The surface this nanobody covered on 30S ribosomal protein S5, from the Parcubacteria group, combined several β-strands with one face of a neighbouring helix. It offered exposed backbone, greasy side chains and charges of both signs.

Target sequence: MKNTRFEKKKEVVKDEFDSKLLDLARVTKVTGGGKTMRFRAVMVVGNKKGKVGIGVSKGLDVSQAIEKATKVAKKELKEIPMLFVLLLE

Starting nanobody: QVQLQESGGGLVQAGGSLRLSCKASGITARLDVFTWYRQAPGKERELVALITDIGQIETVDSVKGRFTISRDNVQNTVYLEMNNLKPEDTAVYYCNAYEVRHLRQYWGQGTQVTVSS

Residues are numbered sequentially along each chain, not by an antibody scheme. All structures and binding changes here were computed, not measured at the bench.

In the starting model, the binder's CDR2 lay along the target strand carrying Asp23, Leu24 and Arg26, while CDR3 reached both the helix and the region around target Asp18. Each round edited the binder and compared the result with the parent sequence, meaning the best design up to that point.

Round 1 tried p.Val33Met, which produced much looser predicted binding than the parent sequence. Binder Val33, in CDR1, had rested against target Leu24, and with methionine there the complex could not be modelled reliably. Valine is short and rigid, so the longer side chain may have lacked room, though there were no trustworthy new contacts to confirm that.

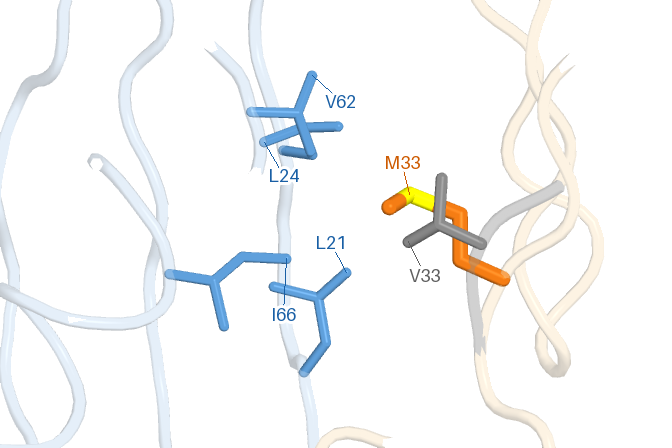
The p.Val33Met edit beside target Leu21, Leu24, Val62 and Ile66, with the old side chain in gray, the new one in orange and target residues in blue. The close-ups each come from a single predicted structure, whose polar contacts are dashed; the text follows the consensus of the predictions, so the two can differ.

In round 2, the p.Glu58Tyr/p.Val100Tyr variant was predicted to be a weaker binder than the parent sequence. Glu58 in CDR2 had lain against target Arg26 and hydrogen-bonded to its backbone, while Val100 in CDR3 had touched target Ser19, Met43 and Ile66. The variant docked differently: Tyr58 met target Arg40 and Val56, and Tyr100 hydrogen-bonded to Asp18 and leaned on Gly46 and Val52. The original arrangement may not have accommodated the rings, but neither edit could be blamed individually.

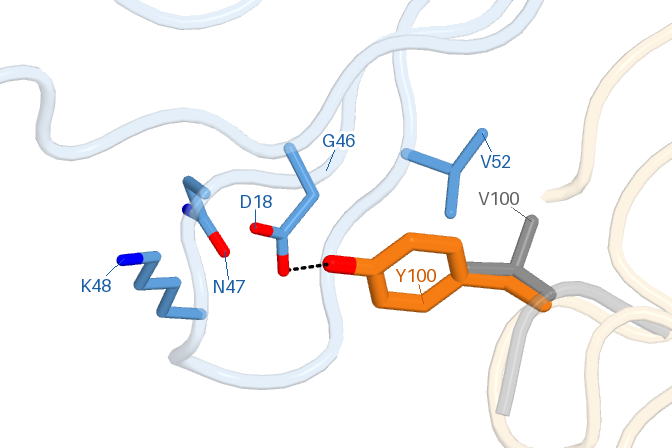
The p.Val100Tyr edit near target Asp18, Gly46 and Val52, with the old binder laid onto the new pose.

Round 3 brought p.Leu50Ile, and next to the parent sequence it bound worse in the prediction. Leu50 in CDR2 had spanned target Leu24 and Phe39. Isoleucine kept Phe39 but traded Leu24 for Val62. Elsewhere, binder Asp53 gained a salt bridge to target Lys20, and binder Arg101 lost its bridge to target Glu16. Isoleucine is as greasy as leucine but branches closer to the backbone, which suggested that shape mattered here.

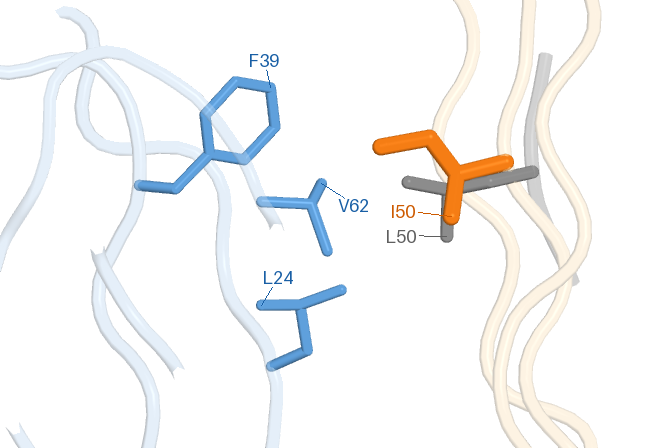
The p.Leu50Ile edit among target Leu24, Phe39 and Val62.

The round 4 edit, p.Ile54Leu, didn't appreciably move predicted binding. Ile54 in CDR2 had only grazed target Leu22, whereas leucine settled against both Leu22 and Lys20. The Asp53 bridge to target Lys20 again appeared, and the Arg101 bridge to target Glu16 again went. Either hydrophobic isomer seemed acceptable at this edge of the interface, and the extra contact bought nothing overall. The parent sequence stayed as it was.

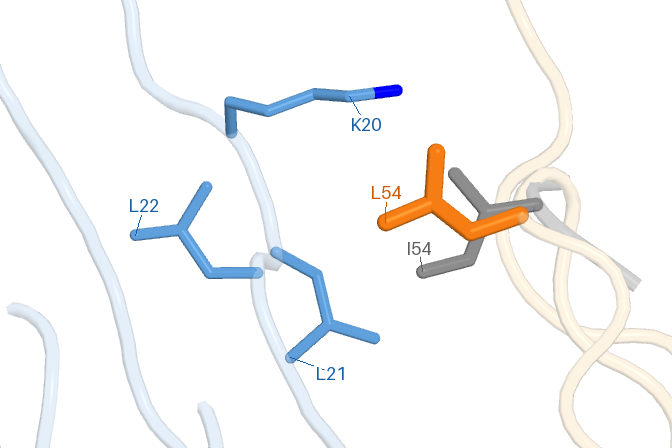
The p.Ile54Leu edit next to target Lys20, Leu21 and Leu22.

Round 5 made p.Val100Ala, which gave tighter predicted binding and became the new parent sequence. Of valine's target partners, Ser19, Met43 and Ile66, the alanine side chain kept only Met43, and Arg101 lost its bridge to target Glu16. However, CDR1 gained contacts: binder Arg30 with target Lys20, Asp32 with Leu21, and Val33 with Val62. My reading is that trimming CDR3 let the neighbouring loop sit closer. That would also fit the poorer showing of the variant with tyrosine here.

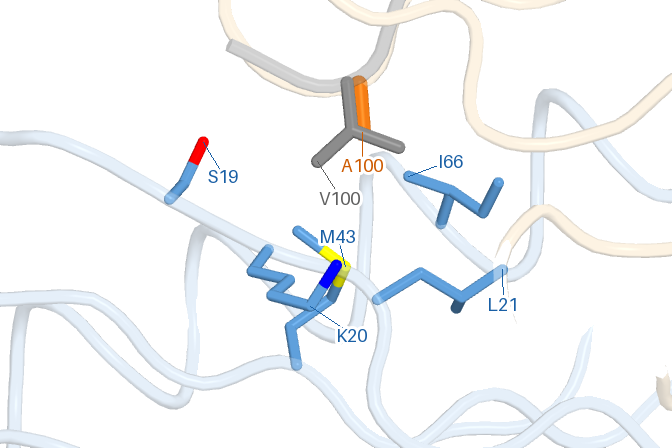
The p.Val100Ala edit amid target Ser19, Leu21, Met43 and Ile66.

Versus this updated parent sequence, round 6's p.Tyr98Phe/p.Gln105Ile was expected to be by far the weaker binder. Both positions are in CDR3. Tyr98 had lain on target Ser63 and Ile66 in the helix, and Gln105 had just brushed Ser63. No dependable placement emerged for the variant. Both edits removed polar groups near a serine, but the old contacts did not explain so large a drop.

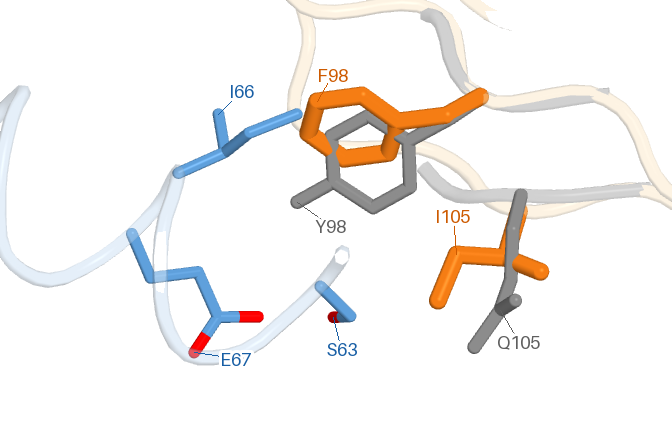
The p.Tyr98Phe/p.Gln105Ile variant laid onto the earlier design's pose, by target Ser63, Ile66 and Glu67.

Round 7 tested p.Asp53Ser, which was modelled as binding worse than the parent sequence. In that parent, Asp53 in CDR2 formed a salt bridge with target Lys20. Serine, shorter and uncharged, made no lasting contact with the target. Since this edit came alone, it was reasonable evidence that an acid facing Lys20 contributed.

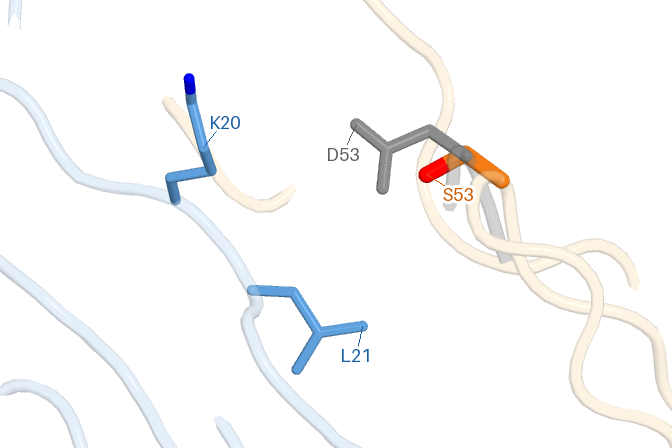
The p.Asp53Ser edit opposite target Lys20 and Leu21.

In round 8, p.Gln56Trp/p.Arg101Lys severely impaired predicted binding. Gln56 in CDR2 had hydrogen-bonded to target Asp23 and the backbone of Leu24, and Arg101 in CDR3 had paired with target Asp18. The variant's position on the target was too uncertain to interpret. Lysine preserves the positive charge, whereas tryptophan cannot reproduce a slim amide that both donates and accepts hydrogen bonds. That made position 56 the likelier culprit, though the round did not separate them.

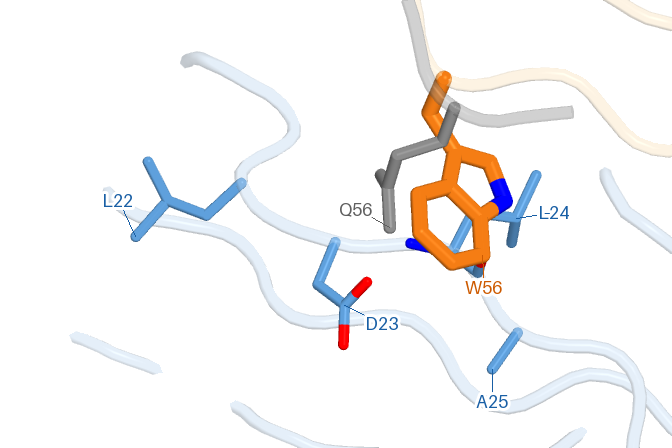
The p.Gln56Trp edit along target Leu22, Asp23, Leu24 and Ala25.

Round 9's p.Leu50Met produced far looser computed binding than the parent sequence. Methionine touched target Leu24 and Phe39 just as leucine had, while the salt bridge from binder Asp53 to target Lys20 disappeared. The local contacts alone did not account for the size of the loss. Taken with the isoleucine result, it suggested that leucine's particular shape helped seat CDR2.

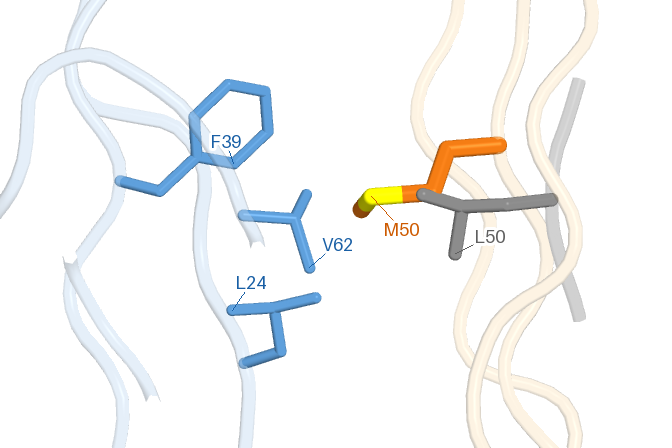
The p.Leu50Met edit facing target Leu24, Phe39 and Val62.

The round 10 variant, p.Ile54Asp/p.Gln56Phe, was a much weaker binder than the parent sequence by prediction. Ile54 had lightly touched target Lys20 and Leu22, and aspartate held no stable contact despite the nearby lysine. Phe56 merely skimmed target Leu24 and Ala25, without glutamine's hydrogen bonds to Asp23 and the Leu24 backbone. An exposed strand offers polar partners that a phenyl ring cannot satisfy, although the new charge at 54 may also have hurt.

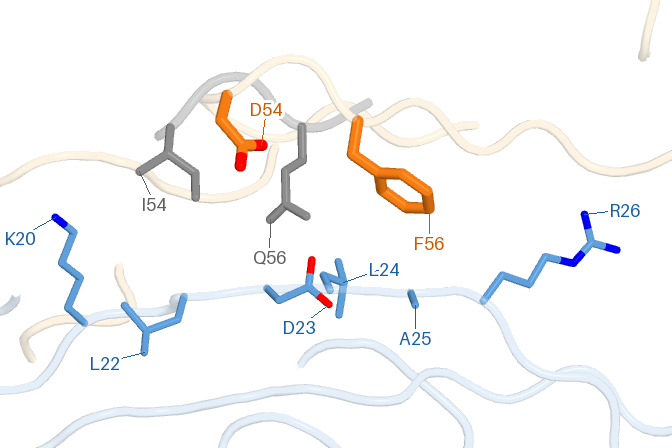
The p.Ile54Asp/p.Gln56Phe edits beside target Lys20, Leu22, Asp23, Leu24 and Ala25.

Round 11 combined p.Ile54Thr/p.Tyr98Phe, and next to the parent sequence it was predicted to bind far worse. Threonine lost isoleucine's light touch on target Lys20 and Leu22, while Phe98 still lay on Ser63 and Ile66 as tyrosine had. Such small contact changes left the drop unexplained. Both Phe98 variants had fared badly, hinting that the hydroxyl mattered, but so had both variants with a polar residue at 54.

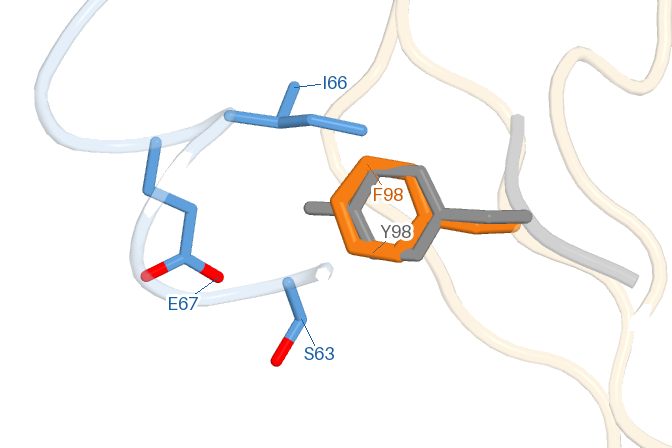
The p.Tyr98Phe edit against target Ser63, Ile66 and Glu67.

In round 12, p.Val33Met/p.Gln56Val sharply reduced predicted binding. In the parent sequence, Val33 nestled against target Leu24 and Val62, and Gln56 bonded to Asp23 and the Leu24 backbone. The variant yielded no credible docking. Valine has no side-chain group for those hydrogen bonds, but methionine at 33 had already been damaging alone, so this said little new about position 56.

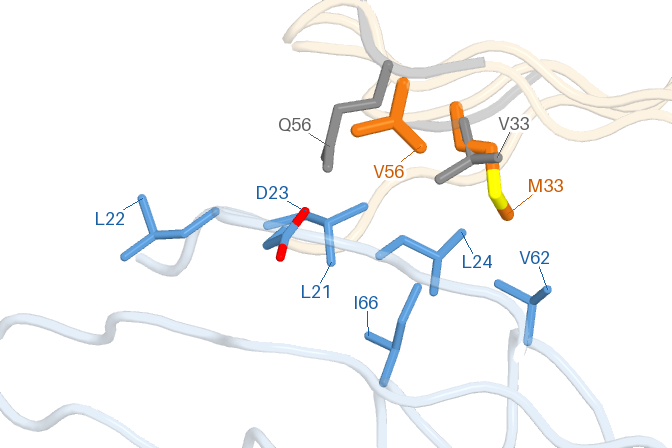
The p.Val33Met/p.Gln56Val edits around target Asp23, Leu24, Val62 and Ile66.

Round 13 introduced p.Val33Trp/p.Thr52Leu, which gave much looser predicted binding than the parent sequence. Val33 and the CDR2 residue Thr52 had both touched target Leu24, with Val33 also reaching Val62. Once both were enlarged, the model could not place the binder with any certainty. Crowding around Leu24 was a plausible cause, consistent with the methionine variants at 33, though Leu52 was never tested alone.

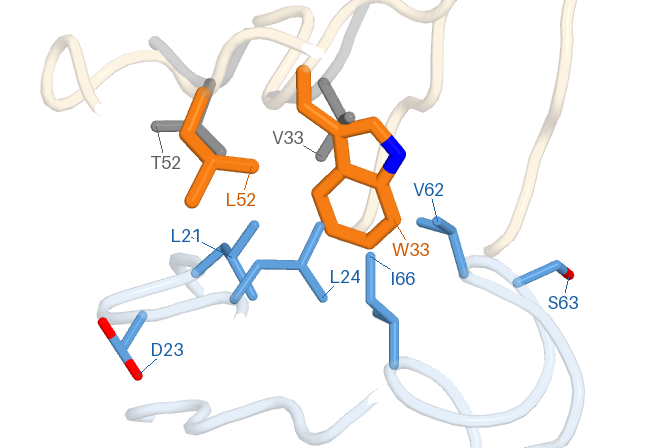
The p.Val33Trp/p.Thr52Leu variant laid onto the earlier design's pose, near target Leu21, Leu24 and Val62.

In round 14, the p.Arg30Asn/p.Thr59Gln variant was predicted to be the stronger binder, and it became the parent sequence. Arg30 in CDR1 had hydrogen-bonded to the backbone of target Ser19, but it also pressed its positive charge close to target Lys20. Asparagine gave up that bond and only grazed Lys20, which now formed a salt bridge with binder Asp32. In CDR2, Thr59 had scarcely reached target Arg26, whereas Gln59 hydrogen-bonded to it through its own backbone. Relief of repulsion and the new bond could each have helped, so the credit belonged to the pair.

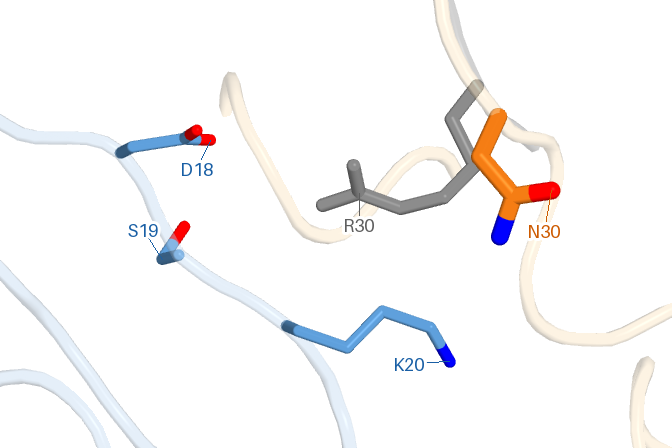
The p.Arg30Asn edit by target Asp18, Ser19 and Lys20.

Round 15 tried p.Tyr98Gln/p.Ala100Lys, which bound far worse than the new parent sequence in the model. Tyr98 had covered target Ser63 and Ile66, while Ala100 had touched Met43 and made a backbone hydrogen bond to Ser19. No reliable complex came out for the variant. It removed a ring from the helix and put a long, charged side chain into a largely greasy spot where smaller had been better. Either change could have been responsible.

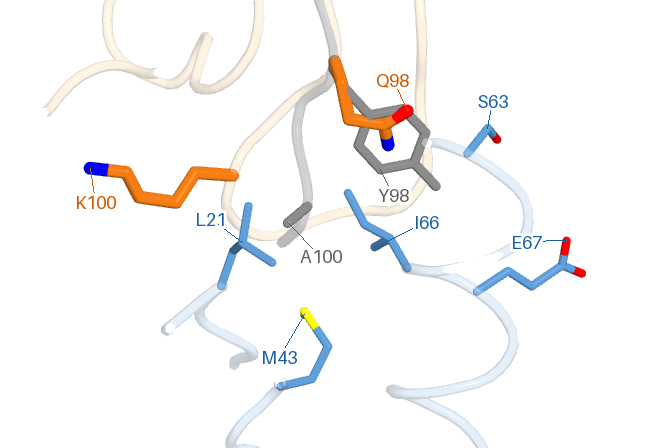
The p.Tyr98Gln/p.Ala100Lys edits near target Leu21, Met43, Ser63 and Ile66.

Round 16 made p.Arg101Gln, which improved predicted binding and was carried forward. Arg101 had formed a salt bridge with target Asp18 and a backbone hydrogen bond to Ser19, but it sat close to the like charge of target Lys48. Glutamine hydrogen-bonded to the backbone of target Phe17 and Ser19, and binder Asp32 gained a bond to the backbone of target Leu21. Apparently the salt bridge was worth less than escaping repulsion and engaging the main chain. The earlier lysine at 101 would have retained that unwelcome charge.

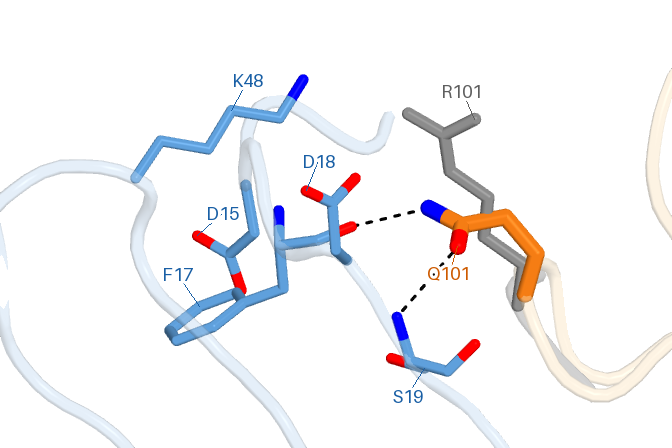
The p.Arg101Gln edit alongside target Phe17, Asp18, Ser19 and Lys48.

The best design overall was this one, carrying p.Arg30Asn/p.Thr59Gln/p.Val100Ala/p.Arg101Gln. It was predicted to bind far better than the starting nanobody, with a confidently modelled interface.

Final nanobody: QVQLQESGGGLVQAGGSLRLSCKASGITANLDVFTWYRQAPGKERELVALITDIGQIEQVDSVKGRFTISRDNVQNTVYLEMNNLKPEDTAVYYCNAYEAQHLRQYWGQGTQVTVSS

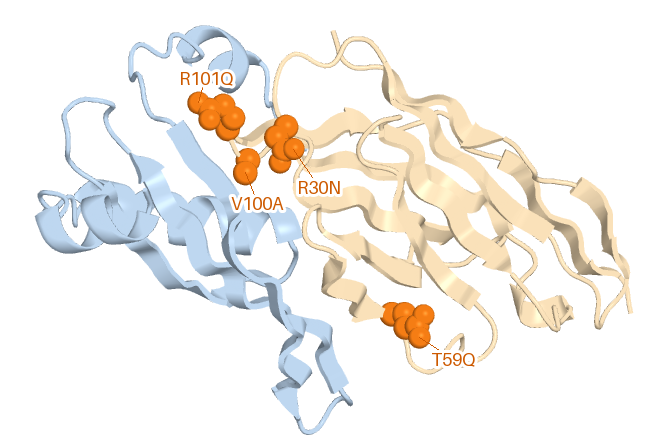
The whole final complex, with the target in pale blue, the binder in pale orange and the side chains that differ from the start as orange spheres.

For this target, the predictions favored a closely fitted hydrophobic centre: binder Val33, Leu50 and Thr52 around target Leu24, with Leu50 also reaching Phe39. Tyr98 and Leu103 covered the helix, and a small alanine suited position 100, against target Met43. Binder Leu47 and Val60 met target Met37, although they, like Leu103, were never varied.

Around that centre, the models favored polar groups matched to the target's strand and its charges. Binder Gln56 bonded to Asp23 and the Leu24 backbone, Glu58, Gln59 and Asp61 engaged Arg26, and Asp32 and Asp53 faced Lys20. A neutral amide did better than arginine at 101, and possibly at 30, while 54 accepted isoleucine or leucine.

The predictions argued against extra bulk at 33, reshaping Leu50, dropping the acid at 53 and placing positive charge near target Lys20 or Lys48. Replacing Gln56 or Tyr98, or putting a large residue at 100, also looked unfavorable, though that evidence came only from paired edits.